A phenylalanine projects from a helix near the N-terminus of the target, a CheW-like domain-containing protein from Undibacterium. Its ring sits in the middle of the binding site, with the leucines of that helix on one side and a patch of strands and loops on the other.

The target sequence is: MNNFAAPTDNASSANRQILNELRDEFDLSFSQQAGAGSEQAENFLVLKIAGDPYALRVSEISGLYADRAITALPSPVPELIGLSGFRGQVTPVYDLASLLGYPRAAKPKWIAALRHAAPVALAFEEFHIHLSITAQQITGLEKDSHLHDAIQTEGAVFPIIELHSVLKEIQQRADTARTIKER

The starting design, a 70-residue minibinder, is: SLMMLIKQAIELIEFIEDAKELQKTNSYFVKINGLEKDPKSVRLSRKIANFIVSLQSQLIEKLKEVKRAS

The two are predicted to dock like this:
């Protein structure tokens, strides 16, 4: 009598659950590092793009990954690096530097999966550290498509990348590339 | 069947690779932020390492089953 189905189903499911729980715990530690202080404070991740400092809102990031493999895809969209998998979901990965008008990052070490209805991720070379920022530390910038505000600290100014604006541009570039390809 | 056991061994290898990737990401985050002695960071790092050891033990046992079935 051959009966080999039951034990293996449970072990695989348990291992997947443990892995997901450990990733969740890491994601929480990432989010909570900036949580000391004021209830009115917002958490930011400071990163370097082509040597210049920028900030992302932690609330807009669903996960942060080091040295994640990216499967390159041929694409008429030059900012698209390729595909990667995050928690079992195939996700397009774009180069953040090139989306902001810099040369493509040579060695994008980090990938931020975005908290967004459609799967999307951004690759960049370095992040620096968390900041917990109050509204009084945020000031308006003038006339940039992706940089509307900046964090003002005593010794530095960190433009905030407006991810909604970046995602909108990604969609527009994908639509334009599809139209050209269909010719 | 032998094919089922081999598929299960391959899946365990994939879990080990995924867990080792998480270990690398966590270690980098810990180093960059100076969290080597933070109790929560130490505990998470240990949980990840223990899970990898558990997966490796599961793989060893699965490979013994494959050998017995071959």
């Amino acid at each position: 009598m051959n009966n080999f189905a039951a034990p293996t189903d449970n072990a695989s499911s348990a291992n997947r659950q443990i892995l997901n729980e450990l990733r969740d715990e890491f994601d929480l530690s990432f989010s909570q590092q900036a949580g000391a202080g004021s209830e009115q404070a917002e958490n930011f991740l400071v990163l370097k793009i082509a040597g210049d400092p920028y900030a992302l809102r932690v609330s807009e990031i669903s996960g942060l990954y080091a040295d994640r493999a990216i499967t390159a895809l041929p694409s008429p969209v030059p900012e698209l690096i390729g595909l990667s998998g995050f928690r079992g979901q195939v996700t397009p990965v774009y180069d953040l530097a090139s989306l902001l008008g810099y040369p493509r990052a040579a060695k994008p070490k980090w990938i931020a999966a975005l908290r967004h209805a459609a799967p999307v991720a951004l690759a960049f070379e370095e992040f620096h550290i968390h900041l917990s920022i109050t509204a009084q530390q945020i000031t308006g910038l003038e006339k940039d498509s992706h940089l509307h505000d900046a964090i003002q600290t005593e010794g530095a100014v960190f433009p905030i990348i407006e991810l909604h604006s970046v995602l909108k541009e990604i969609q527009q570039r994908a639509d334009t590339a599809r139209t050209i390809k269909e010719r | 069947s032998l094919m089922m056991l081999i598929k299960q061994a391959i899946e365990l290898i994939e879990f080990i690779e995924d867990a080792k990737e998480l270990q690398k990401t966590n270690s980098y985050f810990v180093k960059i932020n100076g969290l080597e002695k933070d109790p929560k960071s130490v505990r998470l790092s240990r949980k990840i390492a223990n899970f990898i050891v558990s997966l490796q033990s599961q793989l060893i046992e699965k490979l013994k089953e494959v050998k017995r079935a071959s």

All structures and binding effects described here come from computation, not from experiment.

That central residue is the target's Phe26, and the binder surrounds it with Leu22, Thr25, Asn26 and Phe29 from its first helix and Leu44 from its second. Both binder helices run along the target helix, and the first also reaches the target's Asp67, Arg68, Trp110 and Phe127. Each mutant is made from, and compared with, the working design, meaning the best one so far.

## Mutant 1: N26Q and N33D

With N26Q and N33D, both in the first helix, computed binding is essentially unchanged. The binder's Gln26 rests against target Phe26 just as the shorter asparagine does. Binder Asn33 only grazes target Phe127 and Ile129, whereas Asp33 lies against target His130 and hydrogen-bonds to it. Elsewhere, binder Glu21 loses its salt bridge to target Arg23, so gain and loss may cancel. Neither mutation is kept.

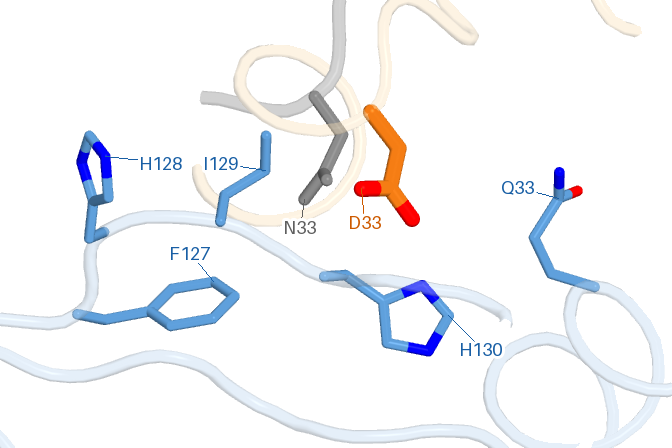
N33D beside target Phe127, Ile129 and His130, with the old side chain in gray, the new one in orange and target residues in blue. Throughout, dashed lines are the polar contacts of just the one model drawn; the text follows the consensus of the predictions, so the two can differ.

## Mutant 2: Q8E, A19T, K47P and L55A

The combination of Q8E, A19T, K47P and L55A ranks far worse. The mutant cannot be placed reliably on the target, so only the old contacts offer clues. Binder Gln8 and Ala19 are marginal to the interface, while Leu55 lies against target Asn15. Binder Lys47 leans on target Leu22 and forms a salt bridge with Glu25. Proline removes that charge and tends to break helices, making K47P the likeliest culprit, though it is not tested alone.

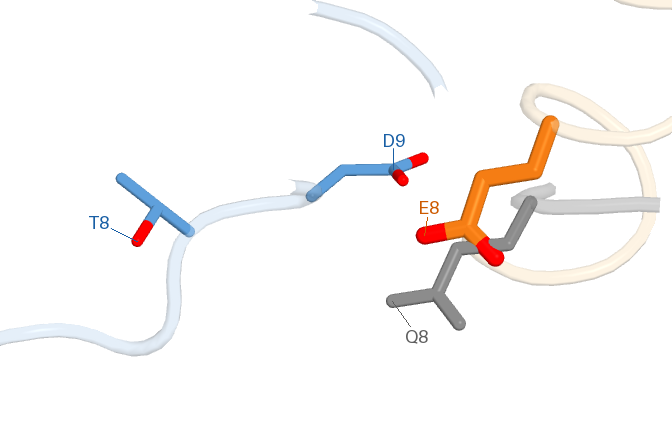
Q8E near target Thr8 and Asp9.

## Mutant 3: T25F and L35Y

Predicted affinity is lower with T25F and L35Y. The binder's Thr25 does double duty, touching target Phe26 and hydrogen-bonding to the backbone of Ala66. Phenylalanine keeps the Phe26 contact and reaches target Leu64, Trp110 and Phe127, but has no hydroxyl for that bond. In the binder's loop, Tyr35 mostly gives up the contact that leucine makes with target Gln33, and the salt bridge from binder Glu21 to target Arg23 also disappears. The extra hydrophobic contact apparently does not repay these losses.

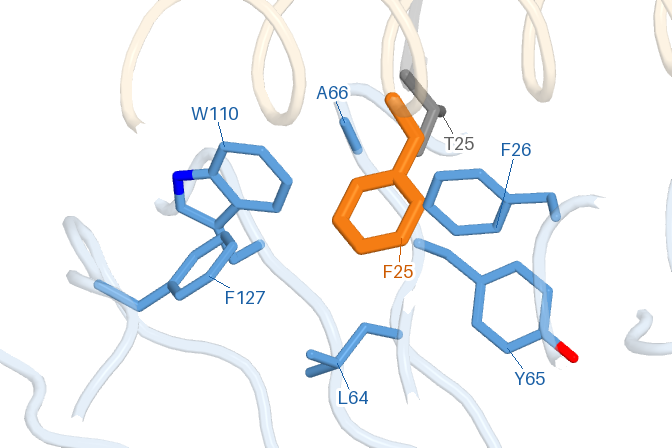
T25F among target Phe26, Leu64, Ala66, Trp110 and Phe127.

## Mutant 4: F29W and N33D

Pairing F29W with N33D leaves the ranking about where it is. Like phenylalanine, the binder's Trp29 sits among the target's aromatic Phe26, Phe30 and Phe127, although it trades Gln33 for His130. Binder Asp33 only brushes His130 this time, and Glu11 gains a salt bridge to target Arg16. The aromatic cluster seems to have room for a larger ring, but the pair brings no net benefit and is dropped.

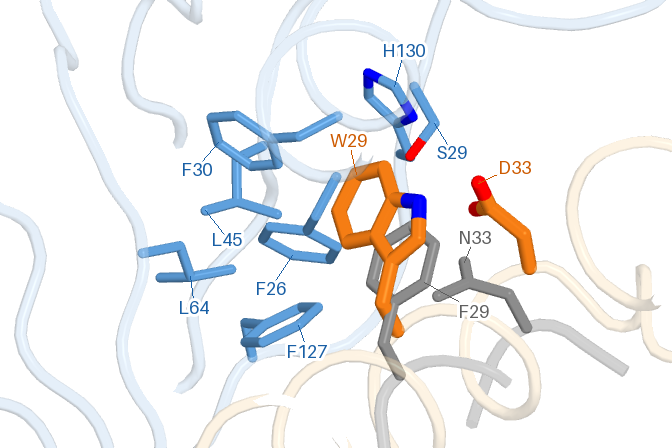
F29W and N33D with target Phe26, Phe30, Phe127 and His130.

## Mutant 5: I48A and F51Y

Together, I48A and F51Y are expected to hurt. Both lie in the second helix, where Ile48 touches target Leu22 and Phe51 covers target Asn15, Ile18, Leu19 and Leu22. No dependable model of the new complex emerges. Plausibly, alanine leaves a gap while tyrosine brings a hydroxyl to a largely greasy surface. The starting sequence remains the working design.

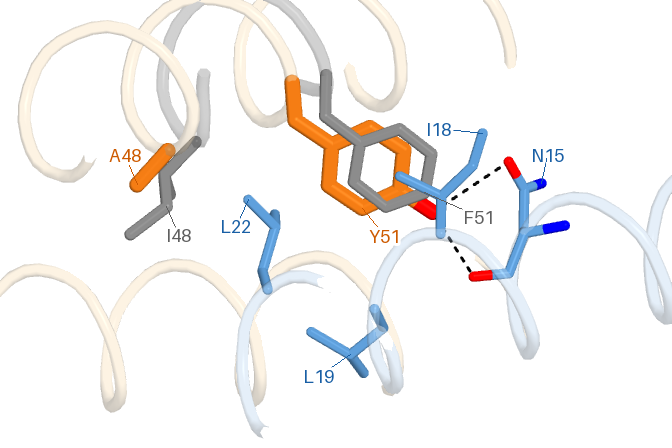
F51Y and I48A facing target Asn15, Ile18, Leu19 and Leu22.

## Mutant 6: Y28K and L44M

Y28K with L44M makes no appreciable difference to predicted affinity. The binder's Tyr28 lies against target Lys109 and Trp110 and hydrogen-bonds to that lysine. Lys28 keeps the tryptophan contact but pairs its charge with target Asp67 instead. Binder Ile32 also gains contact with Trp110. In the second helix, Met44 retains target Glu25 and Phe26 and extends to target Leu22, which binder Ile48 no longer touches. These look like even trades, and the mutant is set aside.

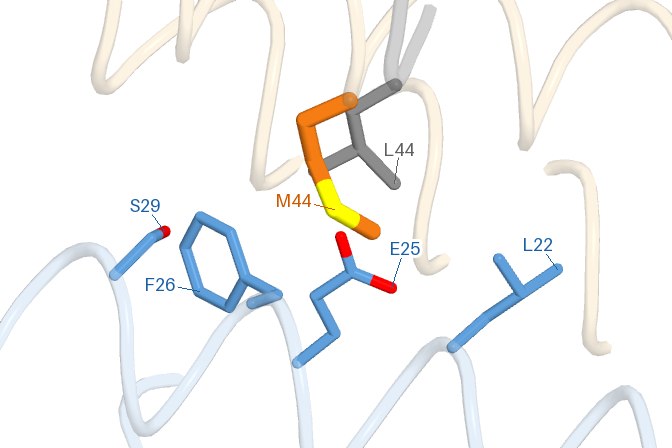
L44M next to target Leu22, Glu25, Phe26 and Ser29.

## Mutant 7: Y28K, F29Y, R43K and F51L

When Y28K, F29Y, R43K and F51L come together, computed binding goes up. Binder Lys28 again swaps target Lys109 for a salt bridge with Asp67 while staying on Trp110. Tyr29 holds its place among target Phe26, Phe30 and Phe127, leaving Gln33 and adding Leu64 and His130. Binder Leu51 gives up target Asn15 but still covers the hydrophobic Ile18, Leu19 and Leu22. Position 43 makes no lasting contact with either side chain.

Nearby, binder Ile32 reaches Trp110 and Asn33 hydrogen-bonds to the His130 backbone, although Glu21 loses its bridge to target Arg23. Since Y28K also appears in the neutral mutant 6, the fit around Tyr29 is an attractive explanation, but no single mutation can claim the gain. All four pass into the new working design.

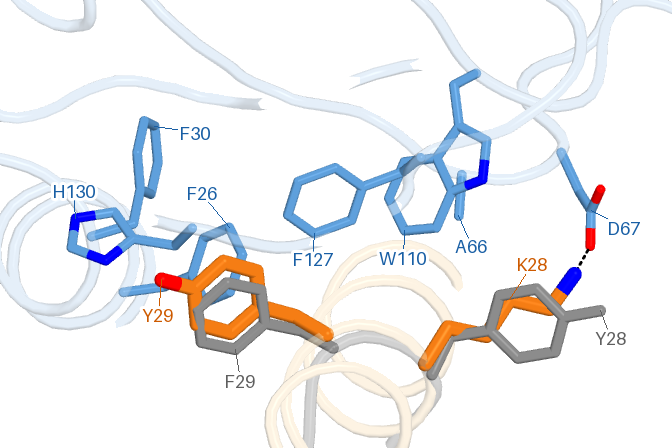
F29Y and Y28K with target Phe26, Phe30, Asp67, Trp110, Phe127 and His130.

## Mutant 8: I32M and N33D

Adding I32M and N33D sends computed binding sharply down. The binder's branched Ile32 spans target Trp110 and Phe127, but the more flexible methionine touches only Phe127. Asp33 loses the hydrogen bond to the His130 backbone and finds no stable partner. Asparagine can donate a hydrogen bond and aspartate normally cannot, which may matter now that this bond exists. That would fit the neutral outcomes of mutants 1 and 4, whose parent lacks it, though I32M could equally be responsible.

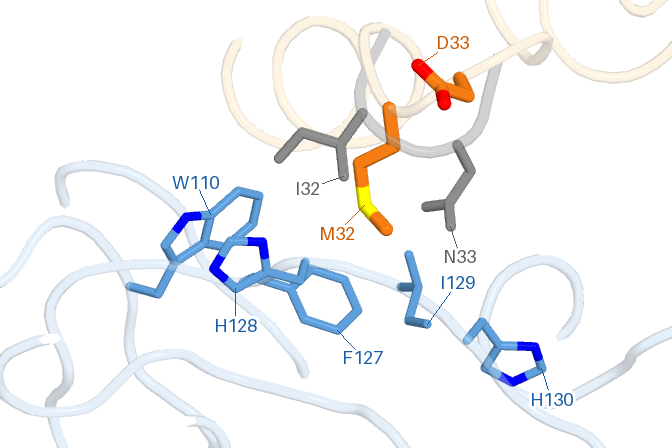
I32M and N33D beside target Trp110, Phe127 and His130.

## Mutant 9: K24S

The single mutation K24S ranks better. The binder's Lys24 lies against target Asp67 without forming a salt bridge, and the short serine hardly reaches that residue. The contacts do not explain the gain. One possibility is that removing a positive charge a helical turn from binder Lys28 eases repulsion between the lysines. Ser24 joins the working design.

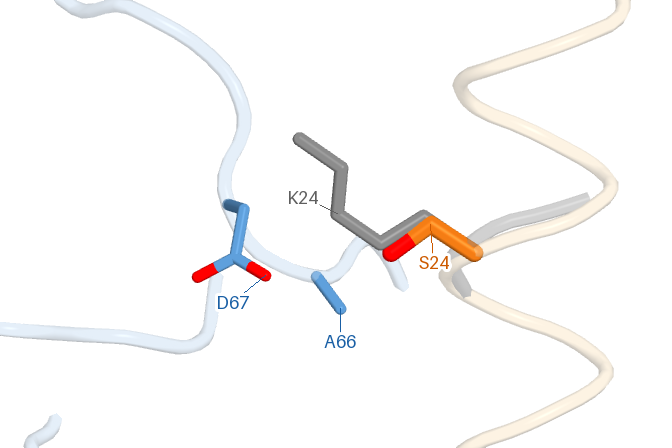
K24S near target Ala66 and Asp67.

## Mutant 10: N26H and V53K

Predicted affinity is higher with N26H and V53K. The binder's His26 sits against target Phe26, as asparagine does, and its flat ring may suit that aromatic neighbour better. Binder position 53 stays clear of the target as either valine or lysine, so any effect there is probably indirect, perhaps through lysine's greater preference for helices. The two contributions cannot be separated, and both mutations are carried forward.

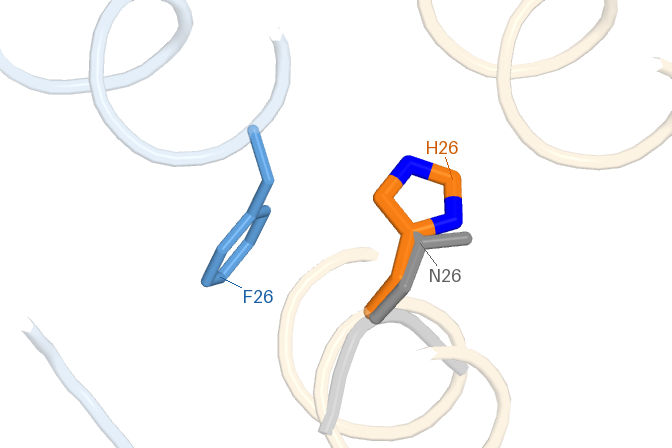
N26H alongside target Phe26.

## Mutant 11: K7Q, D18S, E21R and Y29F

K7Q, D18S, E21R and Y29F are expected to hurt badly as a set. The mutant has no trustworthy bound structure. In the working design, Lys7 makes no regular contact, Asp18 touches target Leu19, and Glu21 forms a salt bridge with target Arg68. E21R would set one arginine against another, a likely source of repulsion. Shortening residue 18 and removing the Tyr29 hydroxyl may add to the cost.

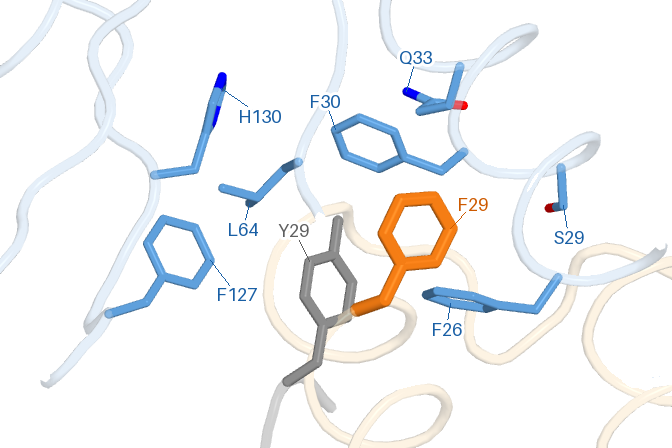
Y29F among target Phe26, Phe30, Leu64, Phe127 and His130.

## Mutant 12: Q8Y, E11Y, L12K and L44E

The mutant carrying Q8Y, E11Y, L12K and L44E ranks much worse. Both new tyrosines settle on the target's N-terminal stretch around Pro7, and the bonds from binder Glu11 to target Ser12 and Arg16 are gone. Binder Lys12, replacing a leucine that skims target Asn15, picks up the hydrogen bond to Ser12. Meanwhile Leu44, which covers target Leu22, Glu25 and Phe26, becomes a glutamate close to the negative Glu25. Exchanging hydrophobic contact for repulsion probably accounts for part of the drop.

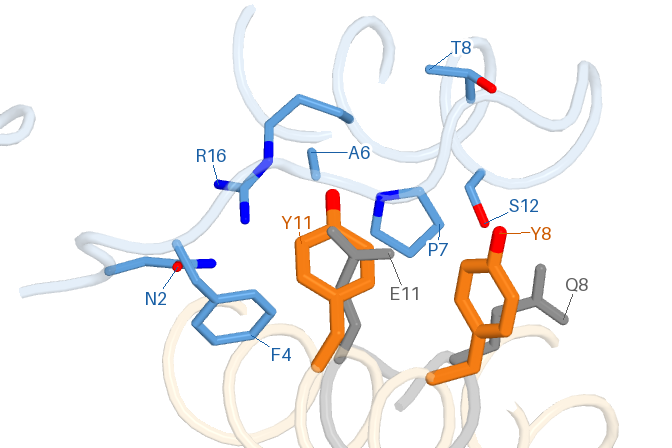
E11Y and Q8Y with target Ala6, Pro7, Ser12 and Arg16.

## Mutant 13: Q8E, D18E, Y29F and I32S

Computed binding falls steeply with Q8E, D18E, Y29F and I32S. Binder position 8 remains peripheral. Glu18 stays on target Leu19 and gains a salt bridge to Arg16, but binder Glu11 loses its own to the same arginine. The larger cost seems to lie further along the helix. Phe29 touches target Ile129 in place of Leu64 and His130, and the small, polar Ser32 leaves Trp110 and scarcely meets Phe127. Binder Asn33 also shifts onto Ile129 and loses its hydrogen bond to the His130 backbone.

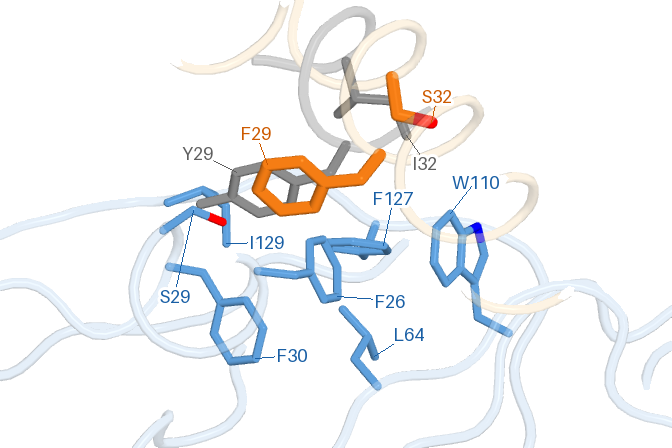
Y29F and I32S near target Phe26, Phe30, Trp110, Phe127 and Ile129.

## Mutant 14: L22E, T25I, K47H and Q58W

With L22E, T25I, K47H and Q58W, predicted affinity is far lower. How this mutant would sit on the target is uncertain, but every mutation alters an interface residue. The binder's Leu22 nestles against the target's Leu22, Arg23 and Phe26, a mostly nonpolar setting where a charge is probably costly. Isoleucine cannot make Thr25's hydrogen bond to target Ala66, and the mostly uncharged histidine is a poor substitute for Lys47 opposite target Glu25. Tryptophan may also forfeit Gln58's hydrogen bond to target Asn15.

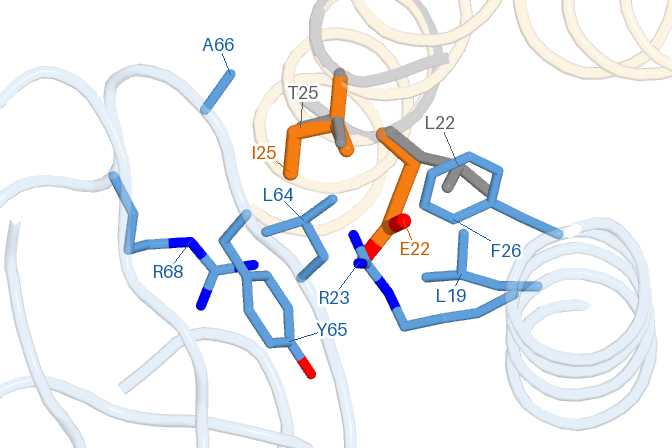
L22E and T25I, overlaid on the working design's pose, with target Leu19, Arg23, Phe26 and Ala66.

## Mutant 15: L22F and K47L

L22F plus K47L ranks far worse. The binder's Phe22 meets the same target residues as leucine does, namely Leu22, Arg23 and Phe26. Leu47 still touches target Leu22 but cannot form the salt bridge with Glu25. Binder Thr25 and Leu44 lose their packing against target Ala66 and Glu25, respectively, and new contacts with target Ser12 and His130 do not compensate. The missing charge, crowding by the larger ring, or both may be to blame.

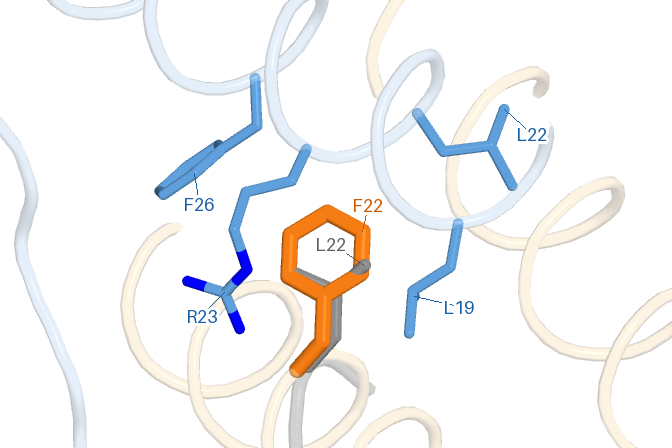
L22F facing target Leu19, Leu22, Arg23 and Phe26.

## Mutant 16: L12Y, E17L, N33W and L51S

Combining L12Y, E17L, N33W and L51S is expected to hurt a great deal. Binder position 12 stays at the fringe, and position 17 stays off the interface. Trp33 leans on target His130 but lacks asparagine's bond to its backbone, and binder Tyr29 loses touch with that histidine. Ser51 leaves target Ile18, Leu19 and Leu22 nearly uncovered, while binder Asp18 and Thr25 lose packing against target Leu19 and Ala66. The mutations at 33 and 51 are the probable causes, and the working design stands.

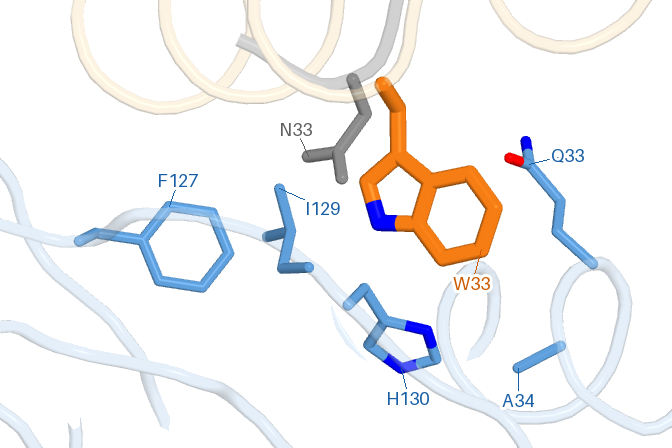
N33W beside target Gln33, Phe127, Ile129 and His130.

## The resulting design

The best design overall is mutant 10, which carries K24S, N26H, Y28K, F29Y, R43K, F51L and V53K. It ranks far better than the start, and its interface is predicted with confidence.

Its sequence is: SLMMLIKQAIELIEFIEDAKELQSTHSKYVKINGLEKDPKSVKLSRKIANLIKSLQSQLIEKLKEVKRAS

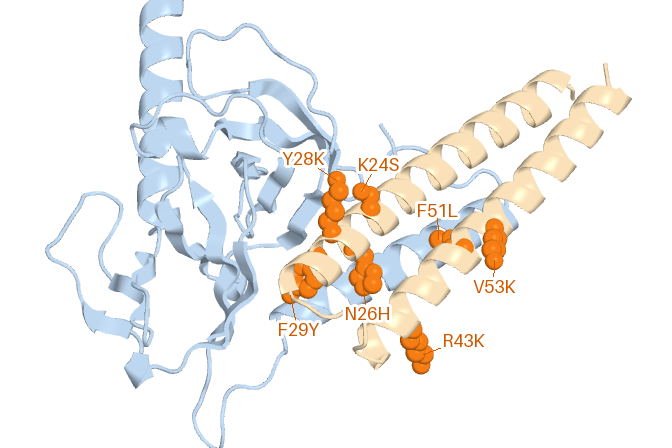
The whole final complex, with the target in pale blue, the binder in pale orange and side chains that differ from the start as orange spheres.

## What the target favors

The predictions favor a binder that covers the target's helical strip of Ile18, Leu19, Leu22 and Phe26 with aliphatic side chains, here binder Leu22, Leu44, Ile48 and Leu51. At the neighbouring aromatic patch, they favor binder Tyr29 among target Phe26, Phe30, Phe127 and His130, with Ile32 spanning Trp110 and Phe127. Binder His26 also sits well against Phe26, and the small polar Thr25 and Asn33 supply hydrogen bonds to the target backbone.

Around this core, the favored charges are complementary: binder Glu11 and Glu21 face target Arg16 and Arg68, while binder Lys28 and Lys47 face Asp67 and Glu25. Serine is preferred to lysine at binder position 24, the only preference established by a lone mutation.

The cautions are inferred from combined mutations. On the binder, the predictions argue against placing charges at 22 or 44, shrinking the hydrophobic residues at 32, 48 or 51 to alanine or serine, reversing the charge at 21, and removing the lysine at 47. They also disfavor bulky replacements at 25 and 33, where added packing comes at the price of a hydrogen bond to the target's backbone.